The target is a VOC family protein from Kocuria: MARKTATSLWFDDNGLEAAEYYASVFEDCEITNVMTDPGGNPHTTEGQVLVVDFRIGDQNIQIINGGPHFAVDEAVSVVLECDSQEEADRYYTELTREGSEAPCGWCKDKFGLSWQIVPPGVNELFMLEDRAAAKRAVEAMMTMTRLDASVMQRAAAGDPA

The starting design is a 63-residue minibinder: RRPSRATLAAMLHYLAHEMLRFMRENGLSESQFGEPDVMALQRAAARRIVDYFFDNVLPLMLR

Predicted structure:
Amino acid sequence: MARKTATSLWFDDNGLEAAEYYASVFEDCEITNVMTDPGGNPHTTEGQVLVVDFRIGDQNIQIINGGPHFAVDEAVSVVLECDSQEEADRYYTELTREGSEAPCGWCKDKFGLSWQIVPPGVNELFMLEDRAAAKRAVEAMMTMTRLDASVMQRAAAGDPA
Amino acid sequence: RRPSRATLAAMLHYLAHEMLRFMRENGLSESQFGEPDVMALQRAAARRIVDYFFDNVLPLMLR
């Protein structure tokens, strides 16, 4: 049986705002606990939110408002294999509205957390038996930020750009 | 055959890393990615990267 685990992320002081943002973006995101700092720790602030627990899909995530000592970066990312191109487009657009785009489906949100947003149909294109078709699909991907599976599929089929 | 999640992660990591390396080696910032005046250079790099990947890297990942 799977053990209880969670990924804990160090934020400066805006972890609740971040979790609320993710709950507004993702239909399958739920805040499961909010702990207020009870005081007695000189490195944190009594009365402020200290820990936020939430879940996105099947992943348990925790944020600790630990102060400005560490920050998330591209060394950690959340991979979303989306159920439709429309869902992938929506998530990518929302996450990058105040964040930033990156190549090949990567992006960073306004809190600095990195994401990989993958629409359906992309993974199969790497494995096409027609090697030339697979290469064309992946070449198209190499010039994208937000991934568009239909553009990749048309490239695989040999459609002119 | 569909690649495993681990194989997919390895493929995407390699390809993203190679494009970012190309950008850095050519003095291009991430904000220039996809801009019209860079696109021809990116497409040429993508072709070379992808050819090498399929011929030399992907077969090892599928063992």

The binder lays two helices across a hydrophobic patch formed by the target's Phe126, Met127, Val138, Met141 and Met142. The target's Glu81, Gln116 and Asn123 lie toward one side, and its Arg131, Lys135 and Glu139 toward another. All structures and binding effects here are computed, not measured, and may be mistaken.

The first candidate puts arginine in place of Leu12 in the binder's first helix and methionine in place of Phe54 in its second. Together they are expected to strengthen the complex greatly. Leu12 packed on the target's Phe126 and Met141. Arginine keeps Met141, adds Val118 and hydrogen-bonds to Gln116 and Asn123, while Met54 loses the target's Arg131 and Val138. Arginine's long stem and polar tip seem suited to this mixed surface, though the edits are not tested separately. This becomes the current lead.

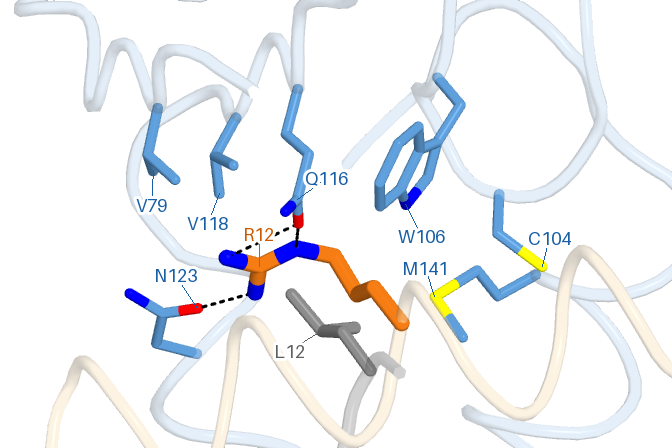
Arginine in place of Leu12 near the target's Gln116, Val118, Asn123 and Met141, with the old side chain gray, the new one orange and target residues blue. Dashes in these pictures mark polar contacts in a single prediction; the text follows the consensus of the predictions, so the two can differ.

Next come phenylalanine in place of Met11 and leucine in place of Arg43. The predicted outcome is a loss. Phe11 meets the target's Phe126 just as methionine did, and Leu43 packs on the target's Thr143, which arginine only grazed. These contacts do not explain the decline.

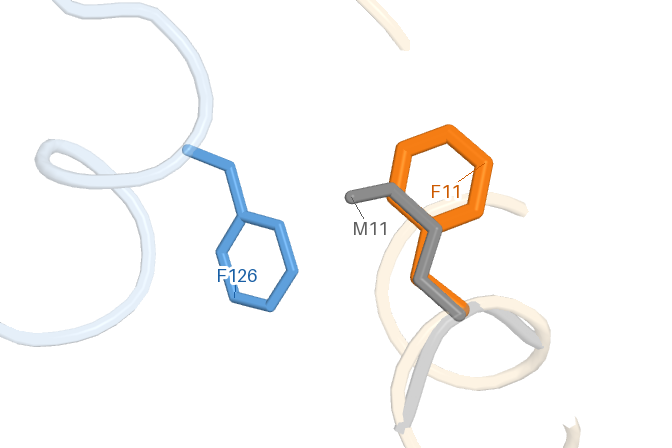
Phenylalanine in place of Met11, beside the target's Phe126.

Valine in place of Pro3, in the binder's opening loop, is a predicted setback. Both residues rest on the target's Met127, so the difference may lie in how proline's ring stiffens the backbone.

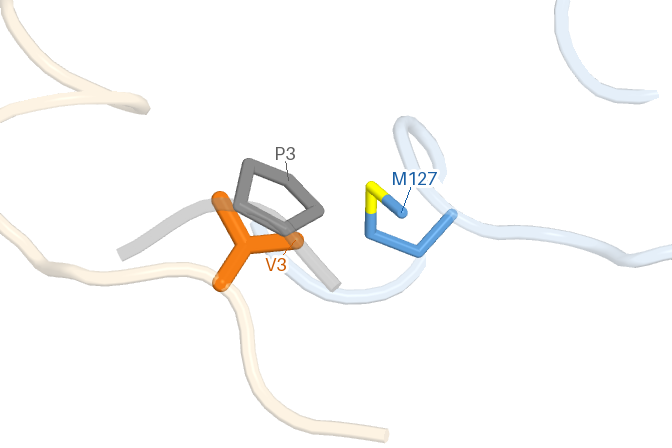
Valine in place of Pro3, beside the target's Met127.

Phenylalanine in place of Arg12, with threonine in place of Met19, probably impairs binding severely. No reliable bound arrangement emerges. Phenylalanine cannot make arginine's hydrogen bonds, and threonine is short for Met19's contacts with the target's Pro103 and Met142. Either could be responsible.

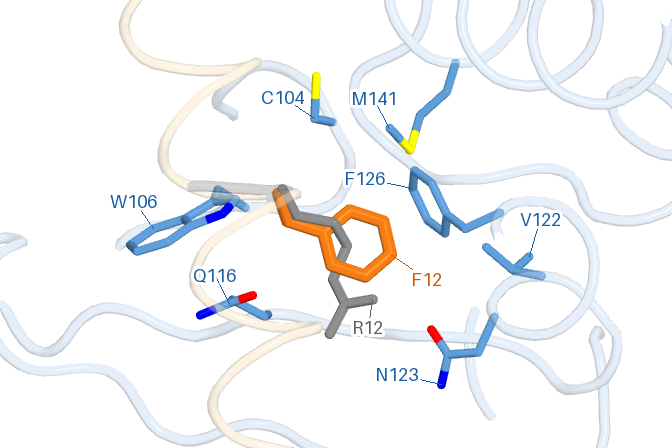
Phenylalanine in place of Arg12, among the target's Gln116, Asn123, Phe126 and Met141.

With asparagine in place of Arg5 and phenylalanine in place of Met54, the binder is predicted to hold the target more tightly. Position 5 gives up a salt bridge to the target's Glu81, while the restored ring at 54 again spans Arg131, Ala134, Lys135 and Val138. Broader packing may outweigh the lost charge pair, but neither edit can be credited alone. The current lead now carries both, along with Arg12.

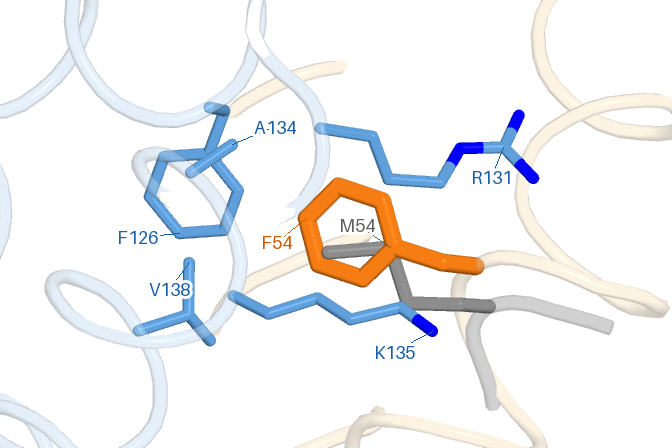
Phenylalanine in place of Met54, with the target's Arg131, Ala134, Lys135 and Val138.

Leucine in place of Ala16 and methionine in place of Gln42 are expected to weaken the complex substantially. Ala16 sat against the target's Pro103 and Cys104. Leucine trades Cys104 for Trp106, and the binder's Leu20 loses Pro103, which suggests crowding. Met42 also drops glutamine's faint contact with the target.

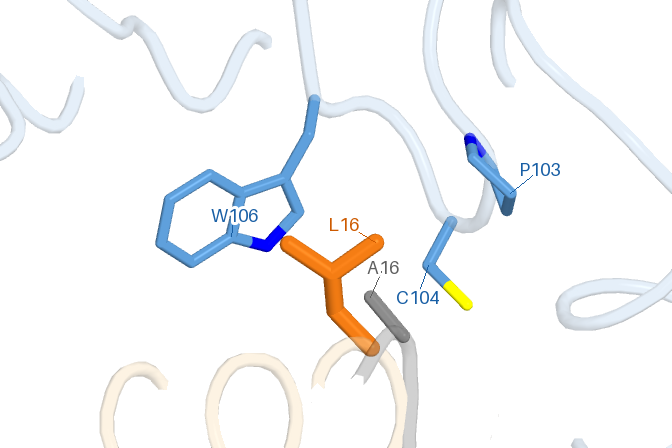
Leucine in place of Ala16, near the target's Pro103, Cys104 and Trp106.

For valine in place of Ile49, in the second helix, the computed result is weaker engagement. Both pack on the target's Met142, but valine is a carbon smaller and may fill the space less well.

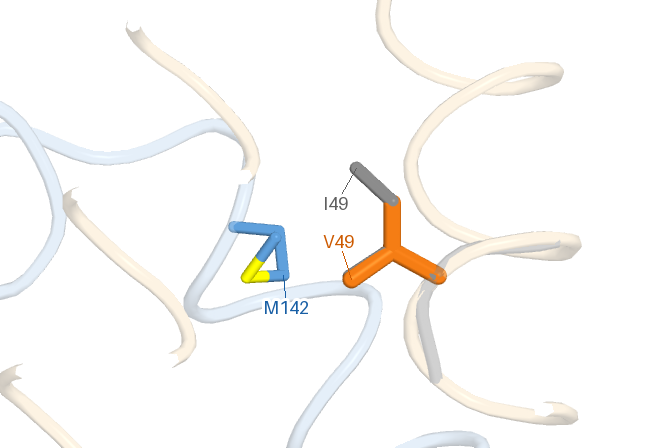
Valine in place of Ile49, beside the target's Met142.

Tyrosine in place of Gln42 amounts to a major predicted setback. Glutamine brushed the target's Met142 and Thr143, and tyrosine brushes only Thr143. With contacts actually gained elsewhere, the interface offers no clear explanation.

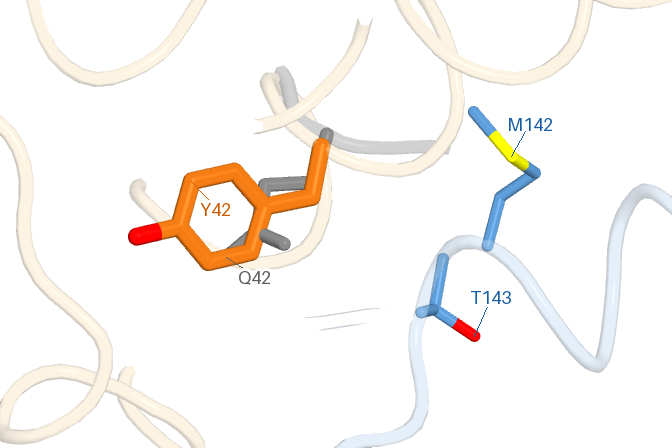
Tyrosine in place of Gln42, near the target's Met142 and Thr143.

Glutamate in place of Ala16, with threonine in place of Leu20, probably does heavy damage to binding. The complex has no dependable modelled pose. Both original residues packed on the target's Pro103, and a charge and a shorter, polar side chain plausibly suit that nonpolar contact poorly.

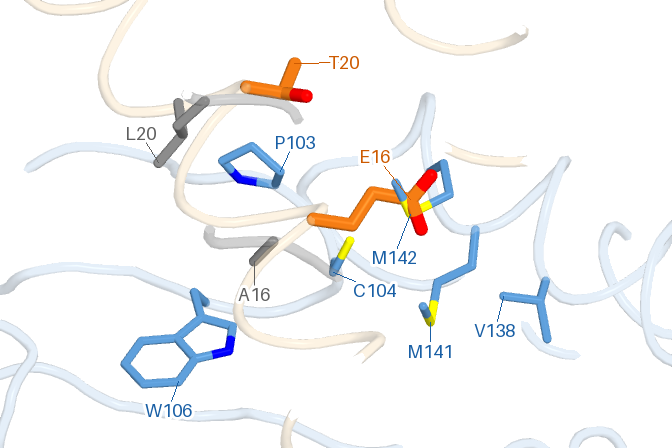
Glutamate in place of Ala16 and threonine in place of Leu20, laid onto the earlier design's pose near the target's Pro103, Cys104 and Trp106.

Given leucine in place of Phe33 and serine in place of Met39, the binder is predicted to grip more loosely. From the loop between the helices, Phe33 covered the target's Pro103, Thr143, Met144 and Thr145. Leucine retains only Pro103 and Thr145, and serine loses methionine's hold on Thr143. The smaller pair seems to leave this edge underpacked.

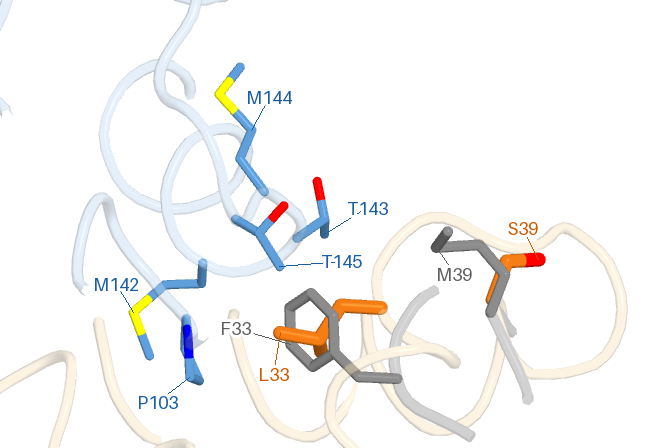
Leucine in place of Phe33 and serine in place of Met39, near the target's Pro103, Thr143, Met144 and Thr145.

Phenylalanine in place of Leu8, in the first helix, is expected to strengthen the complex. In the current lead, leucine packed only on the target's Asn123. The ring also reaches Phe126 and Met127, and the binder's Arg12 gains a salt bridge to the target's Glu81. A broad aromatic face appears to cover this patch more fully. Phe8 joins the current lead.

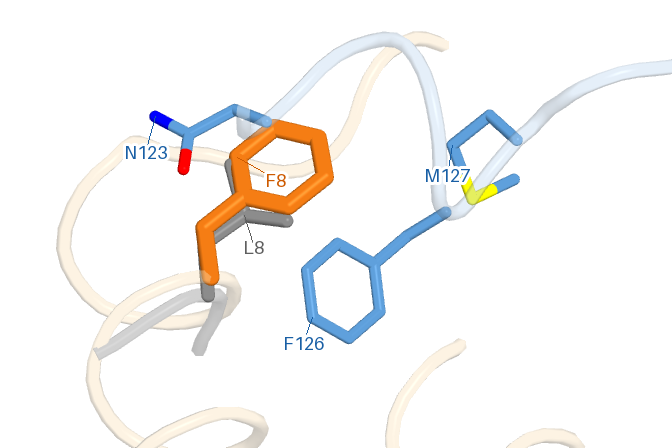
Phenylalanine in place of Leu8, with the target's Asn123, Phe126 and Met127.

The modelled outcome of asparagine in place of Arg12 and lysine in place of Arg43 is a large loss. Arg12 paired with the target's Glu81, hydrogen-bonded to Asn123 and packed on Val118, Phe126 and Met141. Asparagine merely skims Gln116 and Met141. Position 43 stays marginal, so lost reach and charge at 12 are the likelier cause.

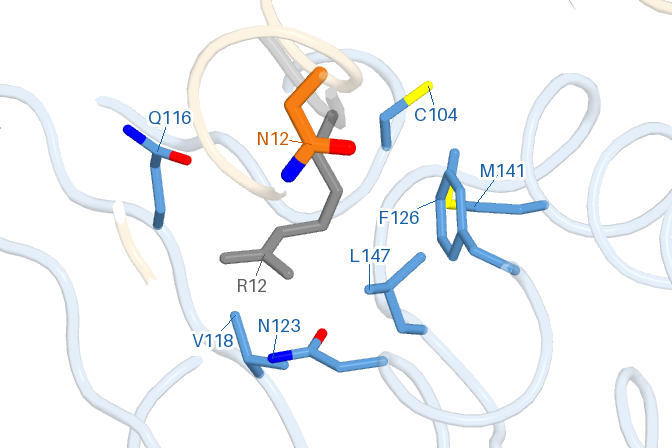
Asparagine in place of Arg12, among the target's Gln116, Val118, Asn123, Phe126 and Met141.

Valine in place of Leu58, late in the second helix, is predicted to be roughly neutral. Leucine hardly met the target's Phe126 and valine makes no lasting contact, so there was probably little to lose. The current lead stays.

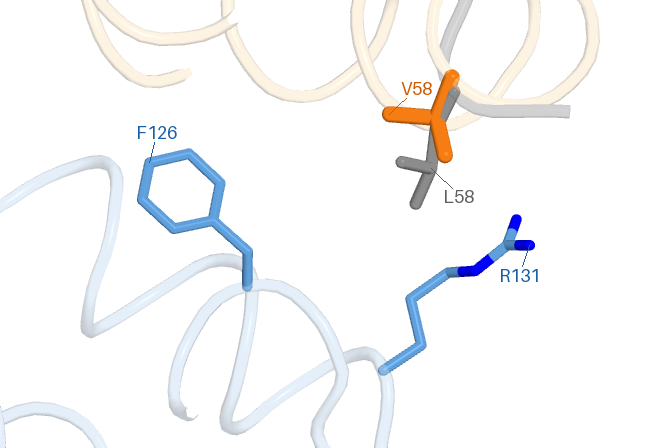
Valine in place of Leu58, near the target's Phe126 and Arg131.

Glutamate in place of Phe54, with valine in place of Leu62, probably makes little difference to binding. Glutamate keeps the target's Lys135 and forms a salt bridge with Arg131, perhaps offsetting the ring's lost packing. Val62 touches the target's Met127 as leucine did. Neither edit is kept.

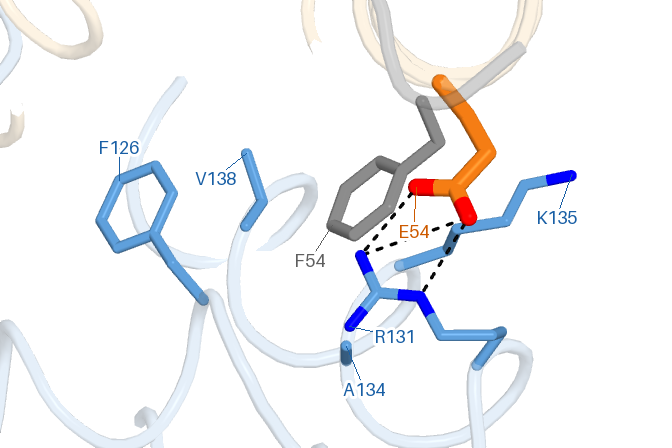
Glutamate in place of Phe54, with the target's Arg131, Ala134, Lys135 and Val138.

With leucine in place of His13, predicted binding is much looser. Histidine packed on the target's Trp106, whereas leucine finds no steady partner. Nearby, the binder's Phe8 loses Phe126, and its Arg12 loses Glu81 and Val118. The histidine ring may help seat the whole first helix.

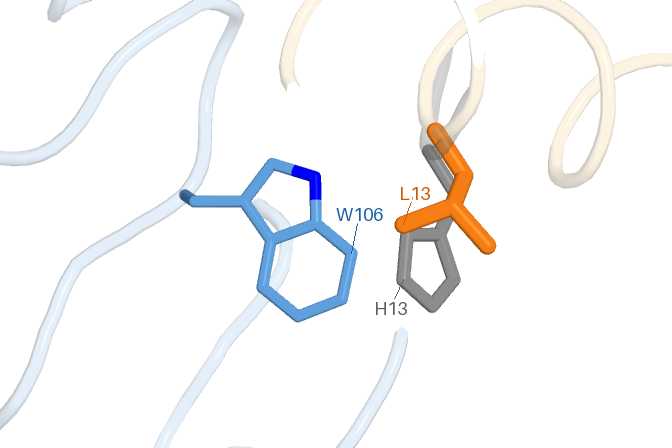
Leucine in place of His13, beside the target's Trp106.

Methionine in place of Phe8 and glutamate in place of Leu15 are expected to weaken the complex sharply. No trustworthy pose is found. Leu15 lay against the target's Phe126, Met141 and Met142, where burying a charge would likely be costly, though losing the ring at 8 may contribute.

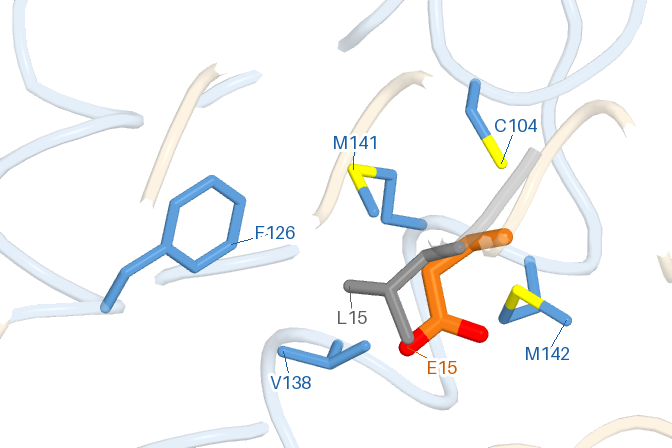
Glutamate in place of Leu15, near the target's Phe126, Val138, Met141 and Met142.

The best design overall has asparagine in place of Arg5, phenylalanine in place of Leu8 and arginine in place of Leu12. It is predicted to bind far better than the start, with a confidently modelled interface: RRPSNATFAAMRHYLAHEMLRFMRENGLSESQFGEPDVMALQRAAARRIVDYFFDNVLPLMLR

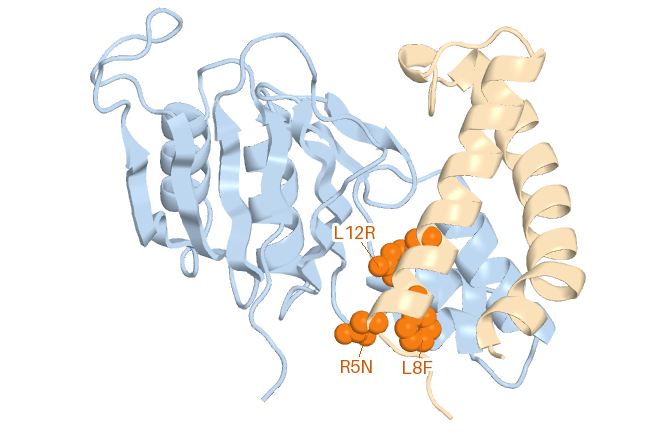
The final complex, with the target pale blue, the binder pale orange and side chains that differ from the start as orange spheres.

For this target, the predictions favor a hydrophobic center with well-placed polar reach. On the binder's first helix, that means an aromatic ring at 8 over the target's Phe126 and Met127, arginine at 12 reaching Glu81 and Asn123, and histidine at 13 against Trp106. Proline at 3 and isoleucine at 49 each outperform valine. Paired edits suggest, less firmly, keeping a small residue at 16 and sizable nonpolar ones at 15, 19, 20, 33 and 39.

Binder positions 54, 58 and 62 look more forgiving, with 54 apparently accepting either a ring or an acid beside the target's Arg131. The predictions argue against shortening Arg12 or removing its polar tip, placing charges at 15 or 16, and replacing Gln42, even though it scarcely meets the target.